# Substitutions in a minibinder against a DUF4174 protein

The starting design was a helical minibinder of 63 residues that rested its second and third helices against a DUF4174 domain-containing protein from Cytophagales. All structures were predicted, and every judgment of binding was drawn from them rather than measured.

Target sequence, possibly one domain of the protein: MEIPAPPLLDQYQWKNRLLLLYAPDEEDESYRNQSRELQKQERGLQQRDLLTFHIFGDKIVLPDGKILGQTDARDLRQHYVIPPKETAILLIGKDGGEKLRSRDLLTTERLFQTIDAMPMRRQEMREQE

Starting binder sequence: MEFTEEEIKEMEKVLKKADKKINGMSKKDRKNFLKQAQKAWKAGKPGEREKALEDFLKEVLDV

This is the structural model for those sequences.
């Protein structure tokens, strides 16, 4: 699974896990539900070095709120094979590899359980002892 | 990060299982990967470090 990160995401490799929340637009109900679920546990996301990107047909909203346009959105969708009219969430590990993709609501409990079972996460938790 | 000669030999033994994938990386990616592999090794308890590195390889390289 050695897939190089797209240039936009290179800076995060080996530093952050990434959540790519994608939808046709901001009004999609499944997208809004998923976004609200993530907002419930912002500290848990931070503890696991997670950053969230919002990917729409015409733009990307970066974790810091900066917006990138249509060309960057298209490039990212092509790299991760993101269907243009689908709403889903994608977990990218610190190695840059896809770890989980779900079209159903991904609860923070399941997200954290998935991450916490990963060897790198277990190592991080042991280093805190 | 400082390792004994025995530790280096042990790490190299485990990493040899993934030689083809590691040698296929760019120089930059290989340097970064090996740094992370060393951290994974050291995070293991003595006697469990070979397993810790093997788990890391499964997560990152699927080997």
């Amino acid at each position: 699974m050695e897939i190089p990160a797209p240039p936009l995401l290179d800076q995060y490799q080996w530093k952050n896990r990434l959540l790519l929340l994608y939808a046709p637009d901001e009004e999609d109900e499944s997208y809004r539900n998923q976004s609200r679920e993530l907002q419930k546990q912002e500290r848990g996301l931070q503890q696991r070095d997670l950053l969230t990107f919002h990917i729409f047909g015409d733009k990307i909203v970066l974790p810091d709120g900066k917006i990138l346009g249509q060309t960057d959105a298209r490039d990212l969708r092509q790299h991760y094979v993101i269907p243009p009219k689908e709403t889903a969430i994608l977990l990218i590990g610190k190695d840059g590899g896809e770890k989980l993709r779900s079209r159903d609501l991904l609860t923070t409990e399941r997200l954290f359980q998935t991450i916490d079972a990963m060897p790198m996460r277990r190592q991080e938790m042991r280093e805190q002892e | 990060m400082e390792f004994t000669e025995e530790e280096i030999k042990e790490m190299e033994k485990v990493l040899k299982k993934a030689d083809k994938k590691i040698n296929g990386m760019s120089k930059k990616d290989r340097k970064n990967f090996l740094k992370q592999a060393q951290k994974a090794w050291k995070a293991g308890k003595p006697g469990e470090r070979e397993k810790a590195l093997e788990d890391f390889l499964k997560e990152v390289l699927d080997v």

On binder helix 2, Q36 lay against target W14, a loop residue, while A43 touched target Q123 and made a backbone hydrogen bond to target R126. On helix 3, D55 met target P119 and formed a salt bridge with target R122. Binder F56 contacted target W14 and M120, and V60 contacted target W14 and D95. Binder E59 rested on target P119 and M120, hydrogen-bonded to the M120 backbone, and made a backbone hydrogen bond to target K99.

Each variant was compared with the reference, the best design up to that point. Substitutions always refer to the binder.

## Variant 1: E59Q

In the E59Q variant, predicted recognition of the target was far poorer than in the starting design. Glutamine keeps the shape of glutamate but lacks its charge, and no reliable bound arrangement emerged. The hydrogen bond to the target M120 backbone may depend on a charged acceptor. E59 was retained.

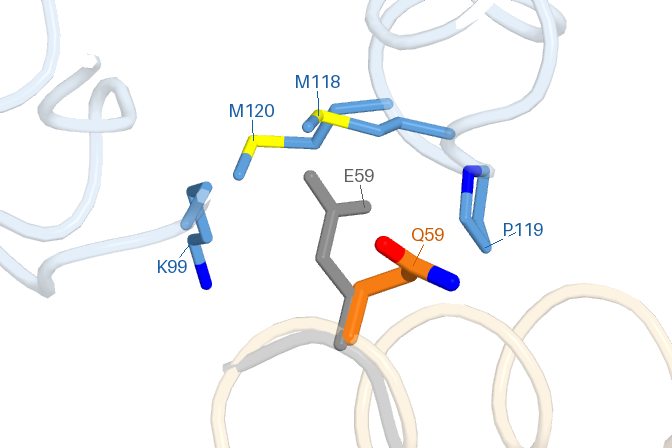
E59Q laid onto the earlier design's pose, with the old side chain gray, the new one orange, and target K99, M118, P119 and M120 blue. Here and below, any dashes link polar atoms that lie close in one sampled model; the text counts only contacts that most of the models share.

## Variant 2: Q36W+A43S

When Q36W+A43S was introduced, predicted binding improved. Whereas Q36 had touched only target W14, the broad indole of W36 also reached target K94, M120 and E124. S43 merely grazed the target residues that alanine had contacted. Binder N32 and F33 now met target W14, while F56 and V60 left it. The wider packing of tryptophan is a plausible cause, although the substitutions were not separated. Both entered the reference.

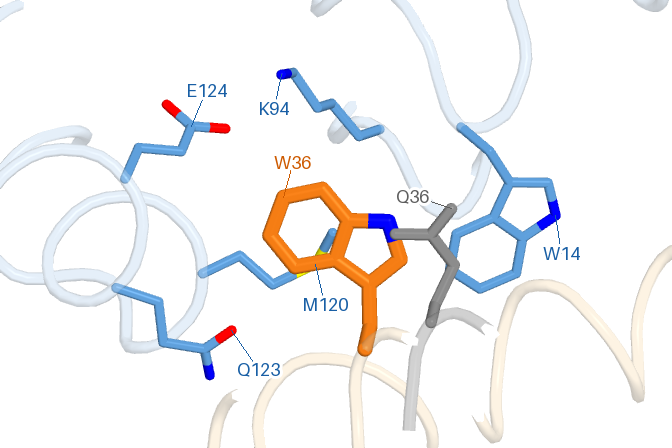
Q36W beside target W14, K94, M120, Q123 and E124.

## Variant 3: F33L+F56V

With F33L+F56V, binding was predicted to be poorer. L33 kept little of the contact between F33 and target W14, and V56 met target P119 instead of M120. Binder D29 and V60 gained contact with target W14, apparently without compensating for the lost aromatic rings. Both phenylalanines stayed.

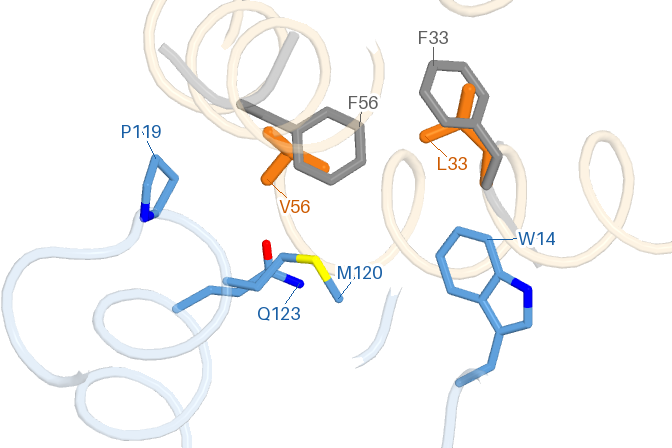
F33L+F56V with target W14, P119, M120 and Q123.

## Variant 4: K39R

The K39R variant was expected to bind more tightly than the reference. Lysine at this helix 2 position had only brushed target Q123 and E127, but arginine formed a salt bridge with E127. Its longer reach and flat guanidinium group probably suited that carboxylate better. R39 was carried forward.

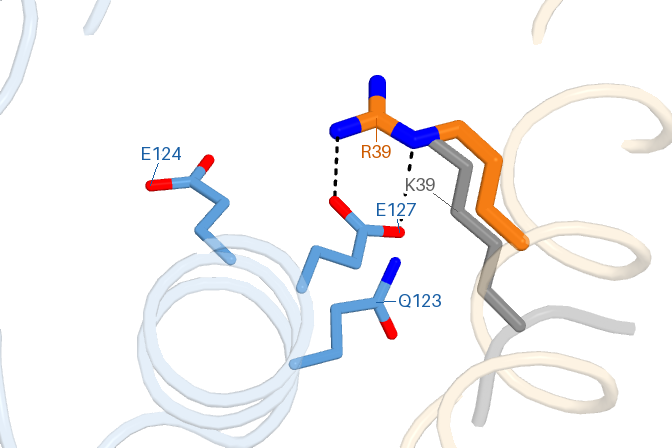
K39R near target Q123, E124 and E127.

## Variant 5: K28H+R39K

As for K28H+R39K, modelled binding was much looser. K28, on helix 2, had formed a salt bridge with target D10, whereas H28 found no lasting partner. Restoring K39 gave up the bridge to target E127 and undid the previous gain, so the separate cost of K28H remained uncertain. Neither was kept.

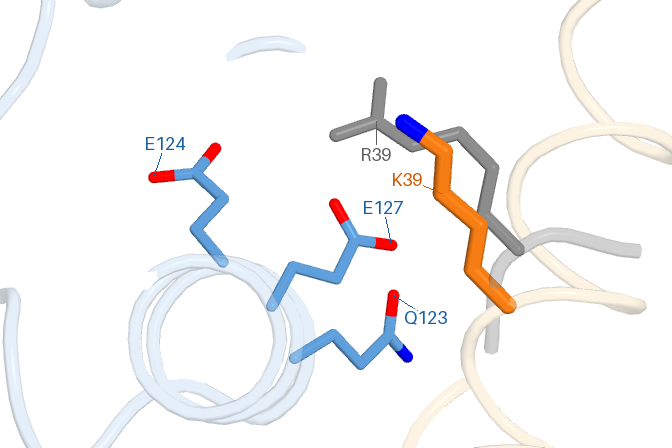
R39K near target Q123, E124 and E127.

## Variant 6: F33W

In the F33W variant, computed recognition was far poorer than in the reference. Both the old and new rings lay against target W14, and binder E59 even gained a salt bridge with target K99. These contacts did not explain the decline. F33 remained.

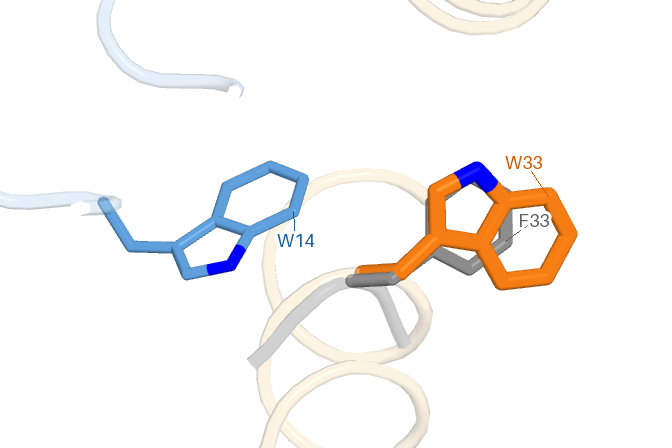
F33W beside target W14.

## Variant 7: R39H

When R39H was introduced, predicted binding declined sharply, and the binder could not be placed with confidence. Histidine is shorter than arginine and mostly uncharged at neutral pH, so it probably could not sustain the salt bridge with target E127. The reference was unchanged.

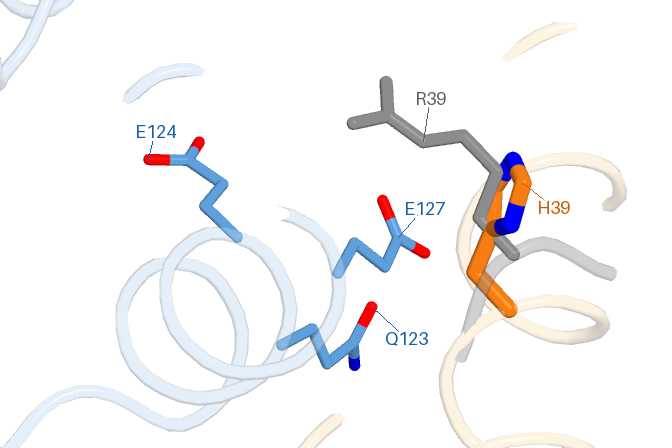
R39H with target Q123, E124 and E127.

## Variant 8: N32E+W36H

With N32E+W36H, binding was expected to be poorer. E32 touched target W14, as asparagine had. In the reference, W36 hydrogen-bonded to the target W14 backbone and lay against target W14, K94, M120, Q123 and E124; H36 kept only the packing with W14. Binder F33 also left that residue as F56 and V60 returned to it. The smaller ring may have covered too little surface, although the added charge of E32 could have contributed. The pair was discarded.

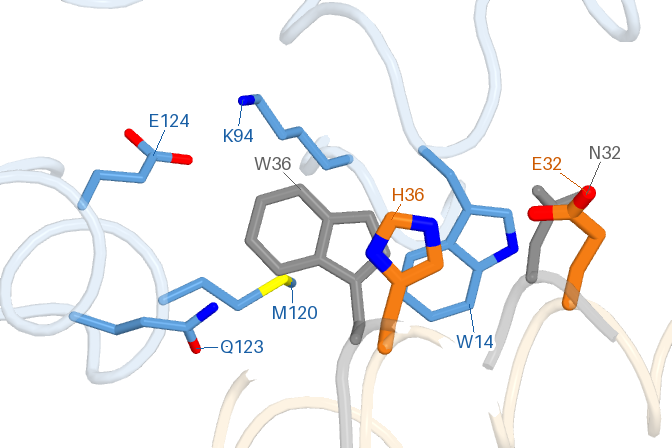
N32E+W36H with target W14, K94, M120, Q123 and E124.

## Variant 9: A40D+S43P

The A40D+S43P variant was expected to bind far more weakly than the reference. A40 had lightly touched target Q123, while S43 in the reference contacted Q123 and hydrogen-bonded to target R126. The variant gave no dependable complex. Proline may have distorted helix 2, or aspartate may have been repelled by the acidic target helix. Neither was adopted.

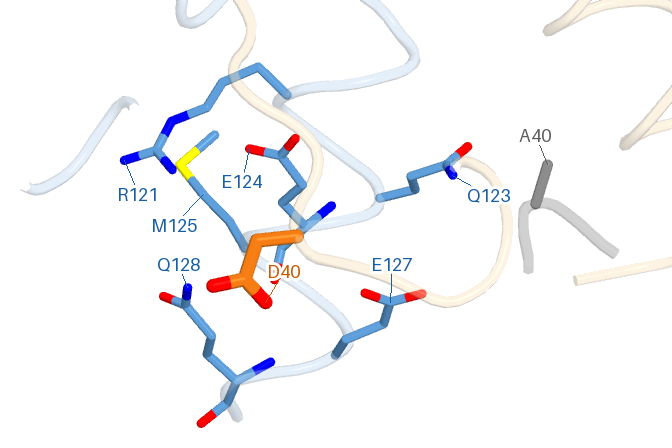
A40D laid onto the earlier design's pose, near target Q123, E124 and E127.

## Variant 10: R39T

For R39T, the prediction was much looser binding. Threonine only skimmed target Q123 and E127, and the salt bridge disappeared. Together with the lysine and histidine results, this suggested that the position needed both the charge and the geometry of arginine, which was retained.

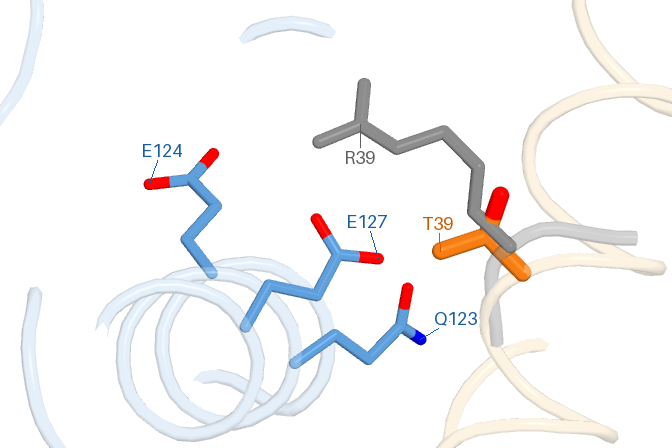
R39T near target Q123, E124 and E127.

## Variant 11: W36M

In the W36M variant, predicted recognition was far poorer. Methionine still met target W14, now joined by binder V60, but lost the backbone hydrogen bond and the rest of the tryptophan's packing. This single substitution suggested that a flexible hydrophobic chain could not replace a broad ring bearing a hydrogen-bond donor. W36 stayed.

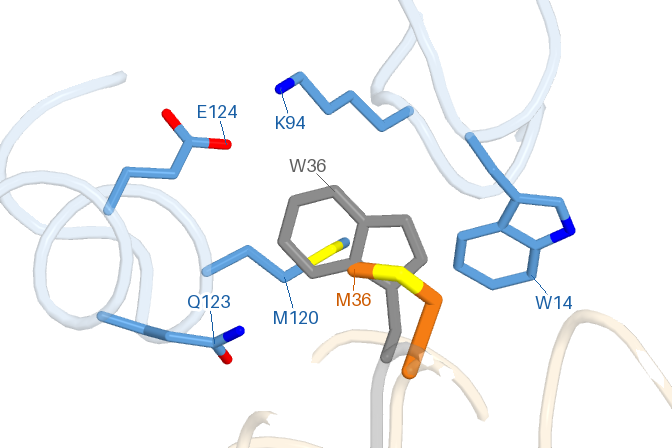
W36M beside target W14, K94, M120, Q123 and E124.

## Variant 12: S43G+E59K

When S43G+E59K was introduced, computed binding fell steeply, and the binder's placement became uncertain. Glycine removed the hydroxyl near target R126 and may have loosened helix 2. Lysine reversed the charge beside target M120 and cannot accept a side-chain hydrogen bond as glutamate does. The result was consistent with E59Q, although either substitution could have been responsible. Both were dropped.

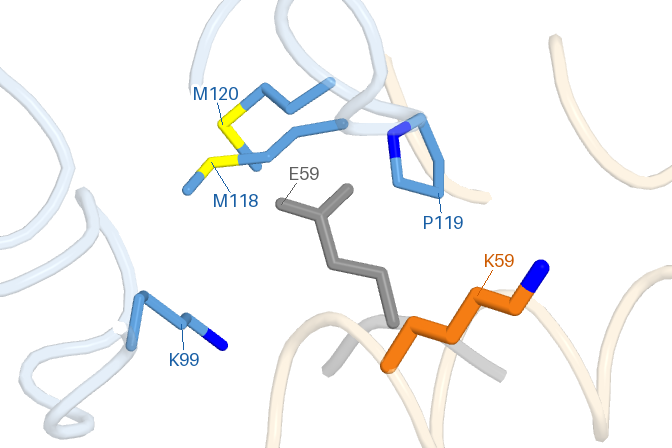
E59K with target K99, M118, P119 and M120.

## Variant 13: D29F+V60R

With D29F+V60R, binding was predicted to be far poorer. D29, on helix 2, had been in marginal contact with target Q13 and W14, and V60 had rested against target D95. Both replacements were bulkier and may have crowded these loops, but no trustworthy complex was available to show it. The reference stood.

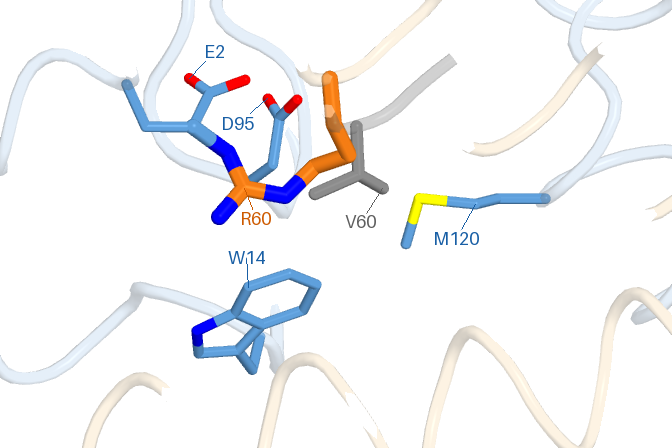
V60R with target E2, W14, D95 and M120.

## Variant 14: A40M+V60I

The A40M+V60I variant was expected to bind far more weakly. M40 settled against target P119 and Q123, and I60 reached target W14 as well as D95. Binder S43 gained a hydrogen bond to target Q123, and E59 touched target M118. However, W36 lost target K94, and S43 lost its backbone hydrogen bond to target R126. The added bulk may have displaced more useful interactions, and the pair was set aside.

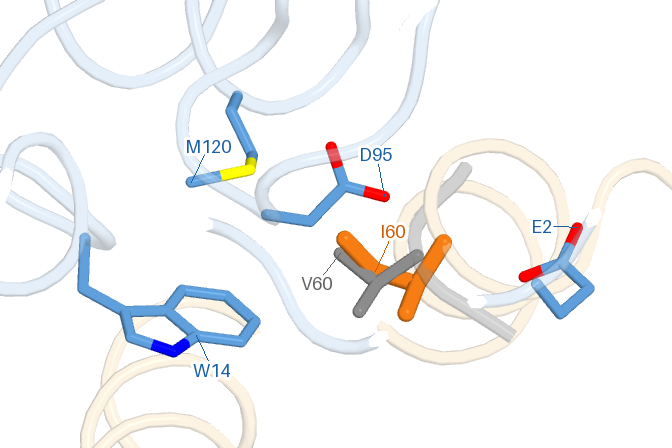
V60I, from A40M+V60I, with target E2, W14, D95 and M120.

## Variant 15: V60I

As for V60I alone, modelled binding was looser. Isoleucine again added target W14 to the contact with D95, and binder W36 gained a backbone hydrogen bond to target Q123, so the contacts offered no clear reason. The decline was milder than with A40M+V60I, implying that methionine had carried a cost in that pair. V60 was retained.

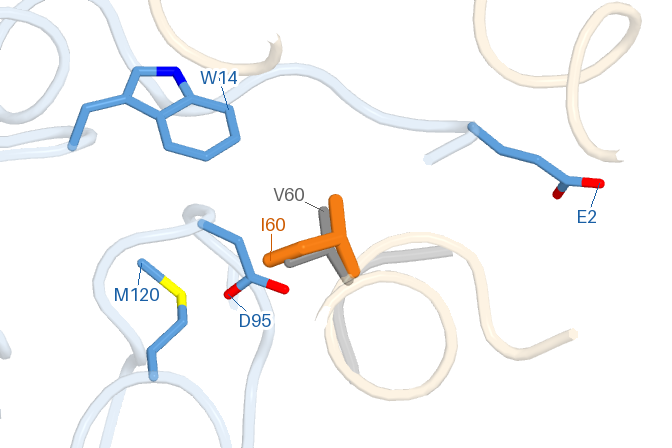
V60I with target E2, W14, D95 and M120.

## Variant 16: G24A+N32G

In the G24A+N32G variant, predicted recognition improved over the reference. Position 24, on helix 1, had no persistent target contact before or after, and G32 gave up most of the asparagine's contact with target W14. Alanine may have stabilized its helix, or glycine may have made room for the target's indole, but the contacts established neither explanation. Both substitutions were kept.

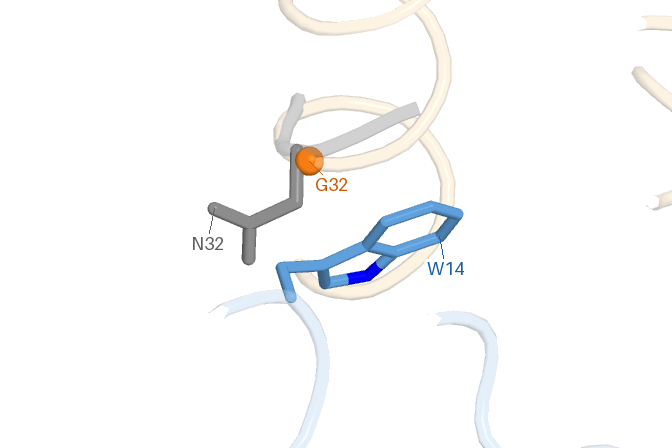
N32G beside target W14.

## The final design: G24A+N32G+Q36W+K39R+A43S

Variant 16 was the best design overall, with a confidently modelled interface and far better predicted binding than the start.

Final binder sequence: MEFTEEEIKEMEKVLKKADKKINAMSKKDRKGFLKWAQRAWKSGKPGEREKALEDFLKEVLDV

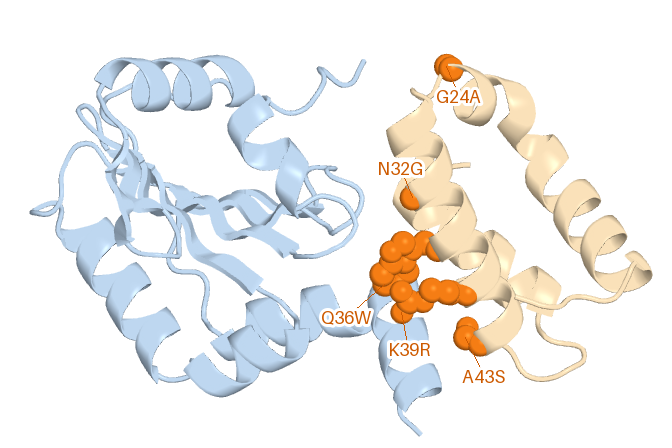
The final complex, with the target pale blue, the binder pale orange, and side chains that differ from the start as orange spheres.

## What this target wants from a binder

On binder helix 2, the predictions favored tryptophan at 36, spanning target W14, K94 and the helix bearing M120, and arginine at 39, paired with target E127. Phenylalanine at 33 was preferred beside target W14. In the final model, binder D29 and S43 hydrogen-bonded to target Q13 and R126, respectively. These residues, like A24, K28, G32 and A40, were tested only in pairs, so their individual value remained uncertain.

On helix 3, the predictions favored glutamate at 59 against the target M120 backbone and a compact valine at 60 beside target D95, with binder D55 and F56 resting on target P119 and M120. They argued against removing the charge at 59, shrinking 36, replacing arginine at 39, or adding bulk at 33, 60 and probably 40, even where a larger side chain touched more of the target.